# A helical minibinder on a DUF2383 domain

The binder covers a mostly helical surface of a DUF2383 domain-containing protein from Oceanospirillales, where a strip of acidic side chains borders leucines, methionines and aromatic residues. All structures and binding effects here come from computation, not measurement.

Target sequence: MLLSETQAACNDLLELIEESIDLYQDHAAQLPASDRKAQLDRLMEERQQLLEELQQQARQSLGLRPRAADLDMEGLTHLLGQFRSLWQSPEGVALEVMRDQEKAVHDALTKLQQQDEGLPEHLQLSLRKLADHLTAIAPWWRP

Starting binder, 94 residues: MYDRLLERVERLLDRFEEALDDDDATAAELRRIHDEVKDAATEFFDELEALFEEADANEEPYSAERALRLRQGRRVYRRLIFAVSRYVAAIARQ

Here is the predicted structure of the unmutated complex.
Amino acid sequence: MLLSETQAACNDLLELIEESIDLYQDHAAQLPASDRKAQLDRLMEERQQLLEELQQQARQSLGLRPRAADLDMEGLTHLLGQFRSLWQSPEGVALEVMRDQEKAVHDALTKLQQQDEGLPEHLQLSLRKLADHLTAIAPWWRP
Amino acid sequence: MYDRLLERVERLLDRFEEALDDDDATAAELRRIHDEVKDAATEFFDELEALFEEADANEEPYSAERALRLRQGRRVYRRLIFAVSRYVAAIARQ
């Protein structure tokens, strides 16, 4: 089944949000109990709620069906390259990966919001909530 | 085989993370566990690669099982980058 450009952009955004939540939850699991950890946990809970809202809106408004991300050899090849590169330059890799992921989510959101076709109103509202969330969390990832 | 390798690397990561949390852990102990984690992760990712290459060579269609395995590999990688980052910082302090 062919996806429209808008459907593909939405799927990309949803996948990147889900990956960011998993990445940050793995990071938070290694932090000692602190006010900073609790704040990060709350921000990731908010992102999870936004992801679920966006998934529902995409299904209802765009007719998107769930698909498994990273199912082909291209996804595996990328992962293996990341793993092998870790042992060559382990310093700062975790922070670099986190910042790159946050940028990817922001870029995917921007791309979806710039679609020539009007987005359904409920999806637009949910995307604005995501944008506000990304702005609020941005200071966490600054160098 | 895959399930056993995944279970082993996850157990070693648990031990590594616990050792990194222990203020009394020595650099030698951390290095030993780090090396065990590296070896186990390498074996795990080699097996993951082999499974996908076999499926590709046999022209097997998309499956939920392969999607799960790739997600598991991504999770192992994410745990590794944070644990190794902590390890490098811990060794540099000594």

The binder meets the target mainly through its helices 2 and 3. Each variant makes one replacement in the binder and is compared with the parent, the best design so far.

## Helix 3 along the target surface

If the binder is given R78→Y, it will likely bind the target better. Arginine packs against target D22, L23 and D26 and forms a salt bridge with D26. Tyrosine gives up the bridge but keeps the packing, while binder R71 gains bridges to target E18 and D22. The ring may fit better, leaving the acids to a neighbour. This variant becomes the parent.

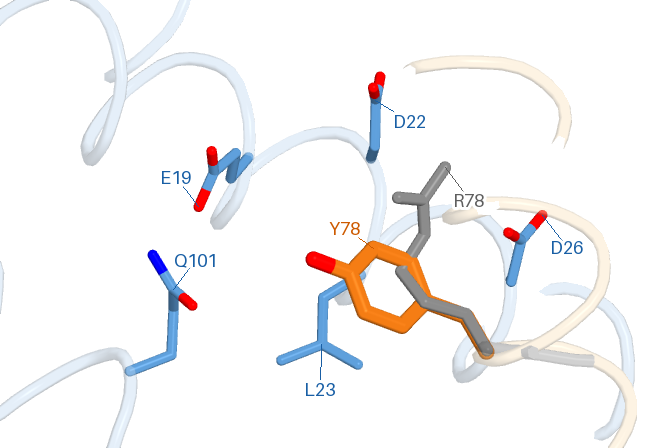
R78→Y beside target D22, L23 and D26, with the old side chain gray, the new one orange and target residues blue. Dashes in these pictures mark polar contacts in a single prediction; the text goes by what most predictions agree on, which may be fewer bonds.

With S85→M, predicted binding comes out far weaker than the parent's. Serine only grazes target A94, whereas methionine presses on E91 and A94. Contacts fade elsewhere, including binder E17 with target Q30, so the extra bulk may shift the binder.

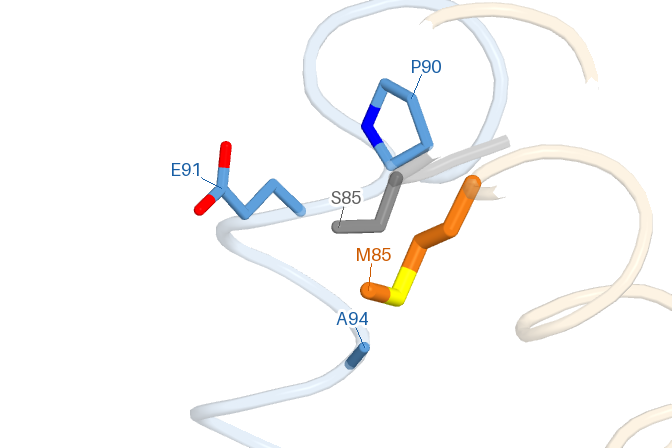
S85→M near target P90, E91 and A94.

F82→Y sharply weakens predicted affinity. Phenylalanine sits among target L23, D26, H27, A94 and M98. Tyrosine keeps these, reaches Q30 and hydrogen-bonds to the L23 backbone, but binder E17 loses its hold on Q30. The pocket seems closely matched to phenylalanine, with little tolerance for a hydroxyl.

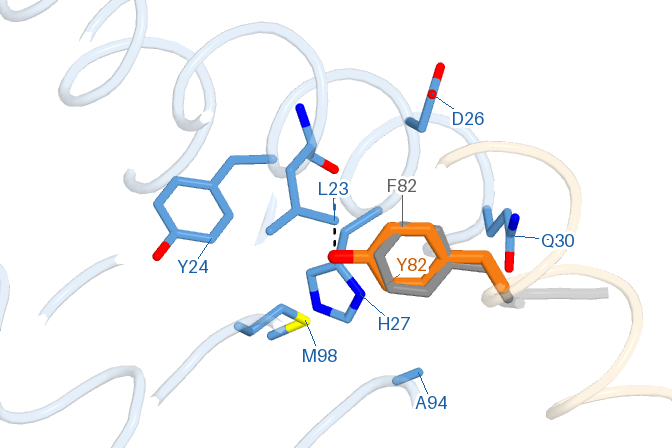
F82→Y among target L23, D26, H27, Q30, A94 and M98.

The computed affinity conferred by R75→V trails the parent's. Arginine forms salt bridges with target D22 and D26, while valine merely rests against D22. The lost charge pairing is the likely cost.

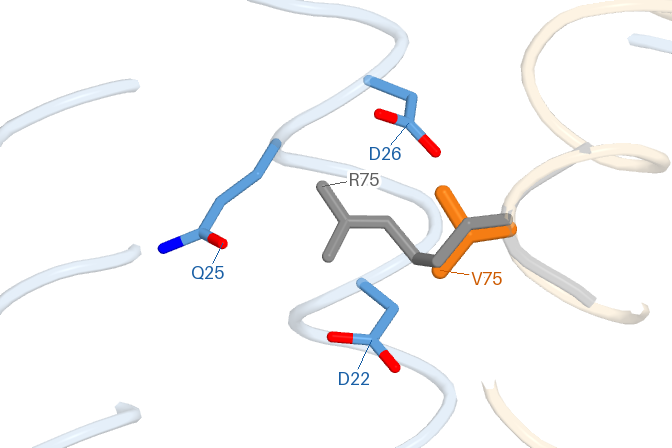
R75→V facing target D22, Q25 and D26.

The binder bearing Y78→H underperforms the parent in the predictions. Histidine keeps tyrosine's packing on target D22, L23 and D26 and adds a hydrogen bond to D26, though binder R75 stops packing on D22. The smaller, more polar ring may cover this patch less well.

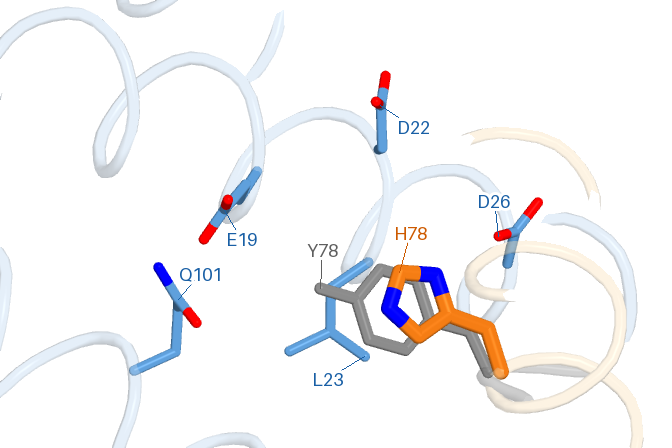
Y78→H beside target D22, L23 and D26.

## Helix 2 at target M73 and L76

F52→H likely makes the binder looser than the parent. Both rings lie against target M73 and L76, but these greasy side chains probably suit phenylalanine better than polar histidine. Binder L70 also loses touch with target G75.

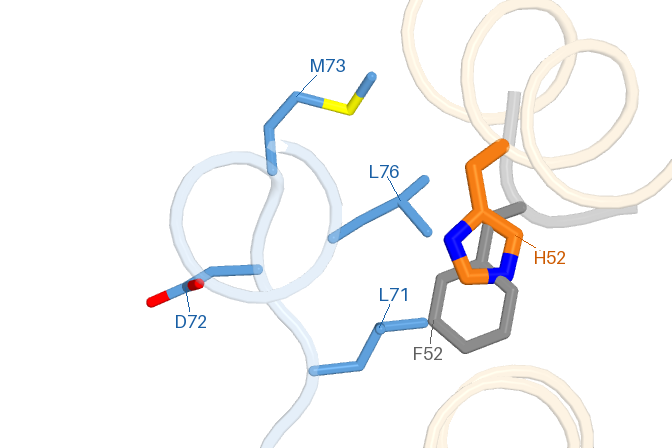
F52→H against target M73 and L76.

## The middle and far end of helix 3

Given V88→I, the binder will likely bind the target better. Both side chains pack on P90 and E91 in a target loop, and no new partner appears, so the contacts do not explain the gain. Isoleucine may simply fill the space more fully. It joins Y78 in the new parent.

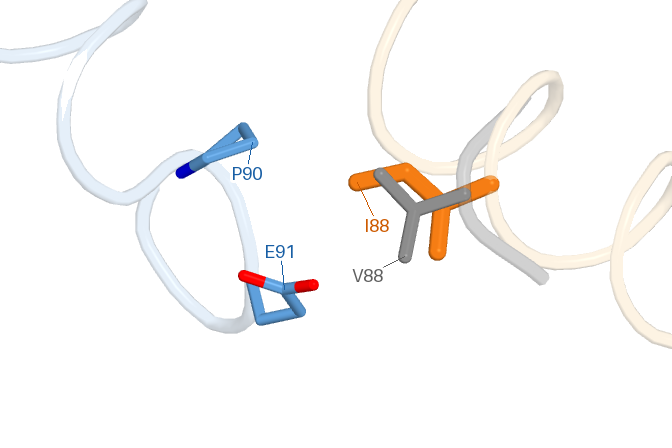
V88→I at target P90 and E91.

With R86→L, modelled binding is weaker than the parent's. Arginine packs along target Q30 and hydrogen-bonds to it. Leucine hardly reaches Q30 and cannot make that bond, which suggests a preference for a long polar side chain.

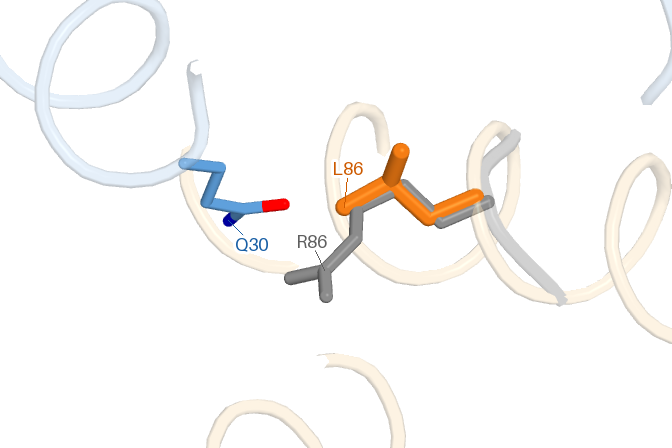
R86→L next to target Q30.

F82→V greatly weakens predicted affinity. Valine touches target H27 and Q30 but gives up the ring's contacts with L23, D26, A94 and M98, presumably leaving the pocket underfilled. Both the larger and the smaller replacement fall well short of phenylalanine.

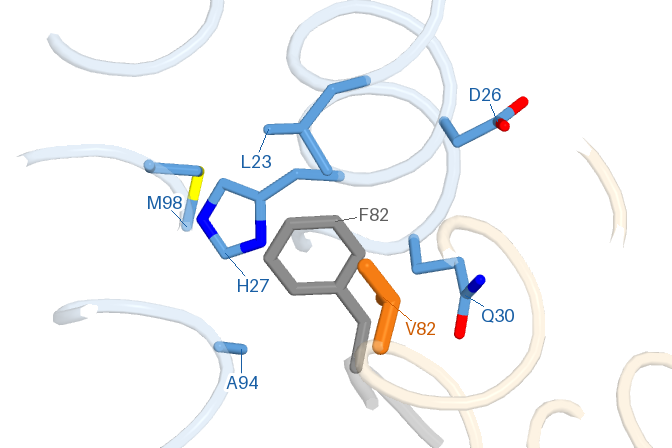
F82→V among target L23, D26, H27, Q30, A94 and M98.

The predicted affinity conferred by Y77→E falls far below the parent's. Tyrosine lies across target L79, Q82 and F83. Glutamate retains L79 and Q82 but trades packing on F83 for a hydrogen bond to its backbone. A charge is probably a poor substitute for a ring on this largely nonpolar patch.

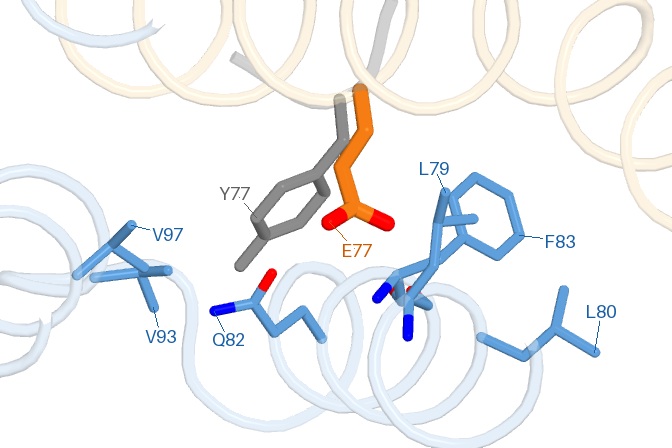
Y77→E near target L79, Q82 and F83.

The binder bearing I81→M is predicted to underperform the parent. Isoleucine nestles among target L86, V93, A94 and V97, and methionine keeps all but L86. Although binder Y77 and V84 pick up that leucine, the compact, branched side chain seems the better fit.

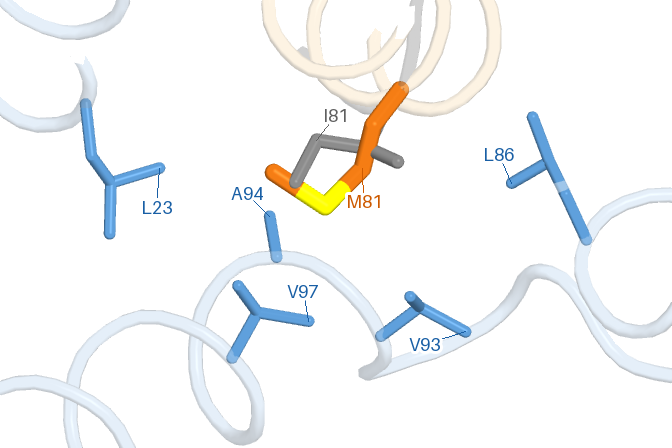
I81→M among target L86, V93, A94 and V97.

## Around target residues 67 to 80

F52→M likely makes a much looser binder than the parent. In this parent, the helix 2 phenylalanine touches target D72, M73 and L76. Methionine reaches only L76, and binder R71 loses its salt bridges to target E18 and D22. Together with histidine, this suggests that the site wants both a ring's breadth and a nonpolar face.

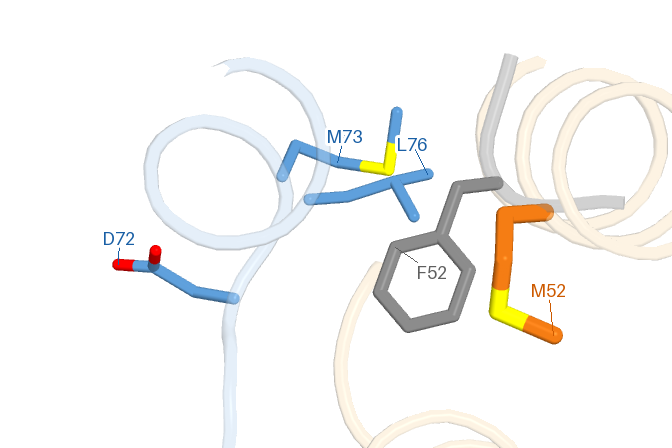
F52→M beside target D72, M73 and L76.

If the binder is given Y62→M, it will likely bind about as well as the parent. From the loop between helices 2 and 3, tyrosine brushes target R67, A69 and D72. Methionine settles more closely on A69 and D72 to no clear benefit, so this edge appears permissive. The parent keeps Y62.

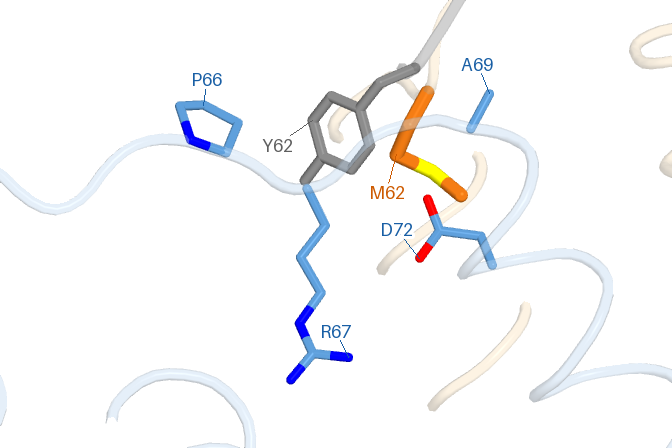
Y62→M near target R67, A69 and D72.

With G73→W, computed binding comes out far weaker than the parent's. This helix 3 glycine makes only a glancing contact with target L79. Tryptophan packs against it, but binder F45 loses L79 and binder T42 loses target F83. The large ring probably wedges helix 2 away from its partners.

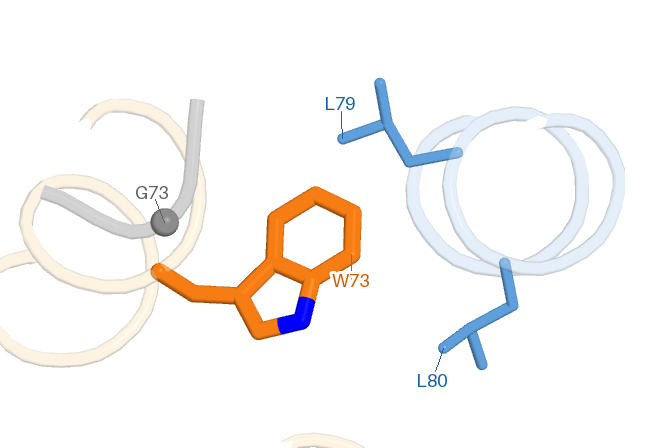
G73→W near target L79 and L80.

## Helix 3 from position 78 toward its start

Y78→I severely weakens predicted affinity. Tyrosine rests on target D22, L23 and D26, but the isoleucine variant yields no reliable bound arrangement, so its contacts cannot be read. Of the residues tried here, the large, flat tyrosine fares best, hinting that shape matters more than greasiness alone.

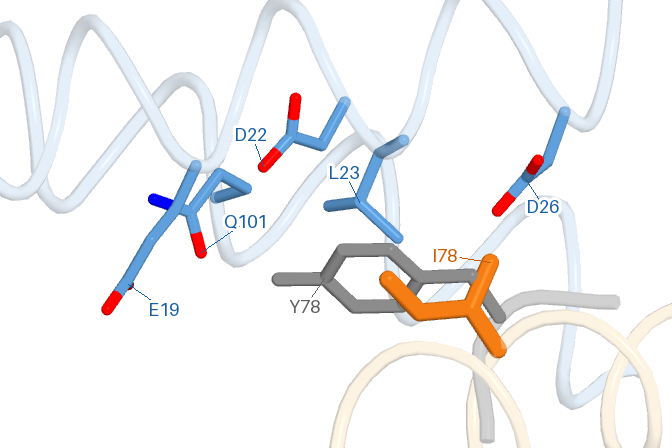
Y78→I with target D22, L23 and D26.

The expected affinity conferred by Y77→N trails the parent's. Asparagine still touches target L79 and F83 and hydrogen-bonds to Q82 in place of tyrosine's packing there, while binder I81 loses target V97. The penalty is milder than glutamate's, perhaps because asparagine is neutral, but neither supplies the ring's surface.

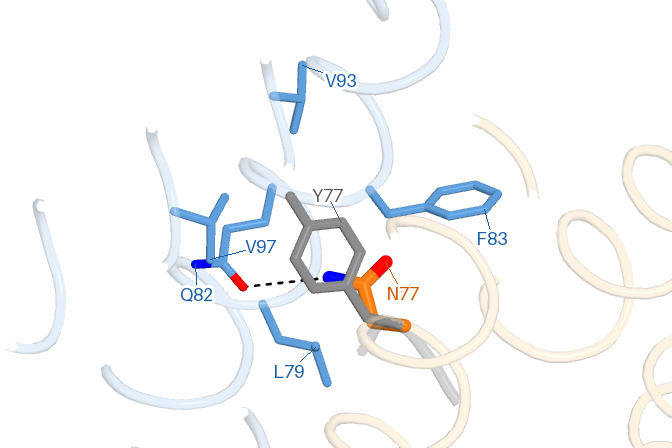
Y77→N near target L79, Q82 and F83.

The binder bearing R66→K performs much like the parent in the predictions. Near the start of helix 3, arginine skims target A69 and lysine skims L71. The charge is preserved and neither engages closely, consistent with the unchanged result. R66 stays.

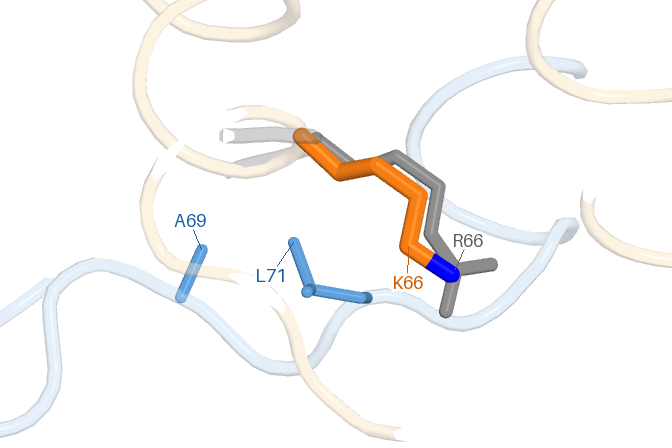
R66→K near target A69 and L71.

## What the target wants

The best design overall carries R78→Y + V88→I. It is predicted to bind far better than the starting binder, and its modelled interface is a confident one.

Final sequence: MYDRLLERVERLLDRFEEALDDDDATAAELRRIHDEVKDAATEFFDELEALFEEADANEEPYSAERALRLRQGRRVYYRLIFAVSRYIAAIARQ

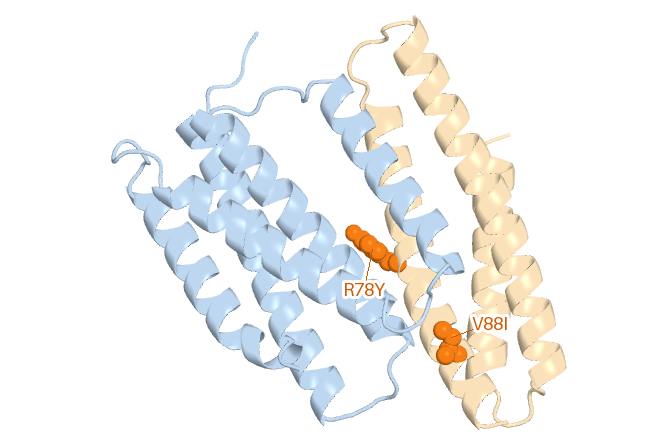
The final complex, with the target pale blue, the binder pale orange and the side chains that differ from the start as orange spheres.

The predictions favor a hydrophobic centre with closely fitted side chains. Binder position 82 prefers phenylalanine between target L23, H27, A94 and M98, and position 52 prefers it against target M73 and L76. Tyrosine suits binder 77, over target L79 and F83, and binder 78, over target D22, L23 and D26. Isoleucine suits binder 81, by target V93 and V97, and binder 88, by target P90. Binder F45 and L80 also pack on target F83, though neither was varied.

Around that centre, the predictions favor arginine at binder 75 for target D22 and D26, and at binder 86 for target Q30. Binder R71 and R74 add salt bridges along the acidic strip. Binder positions 62 and 66 tolerate the replacements tried.

The models disfavor bulk at binder G73 and S85, shrinking the aromatic side chains, and swapping the arginines at 75 and 86 for aliphatic residues. They also disfavor trading a well-fitted ring for a new hydrogen bond: at binder 77, 78 and 82, such bonds form and predicted binding still weakens.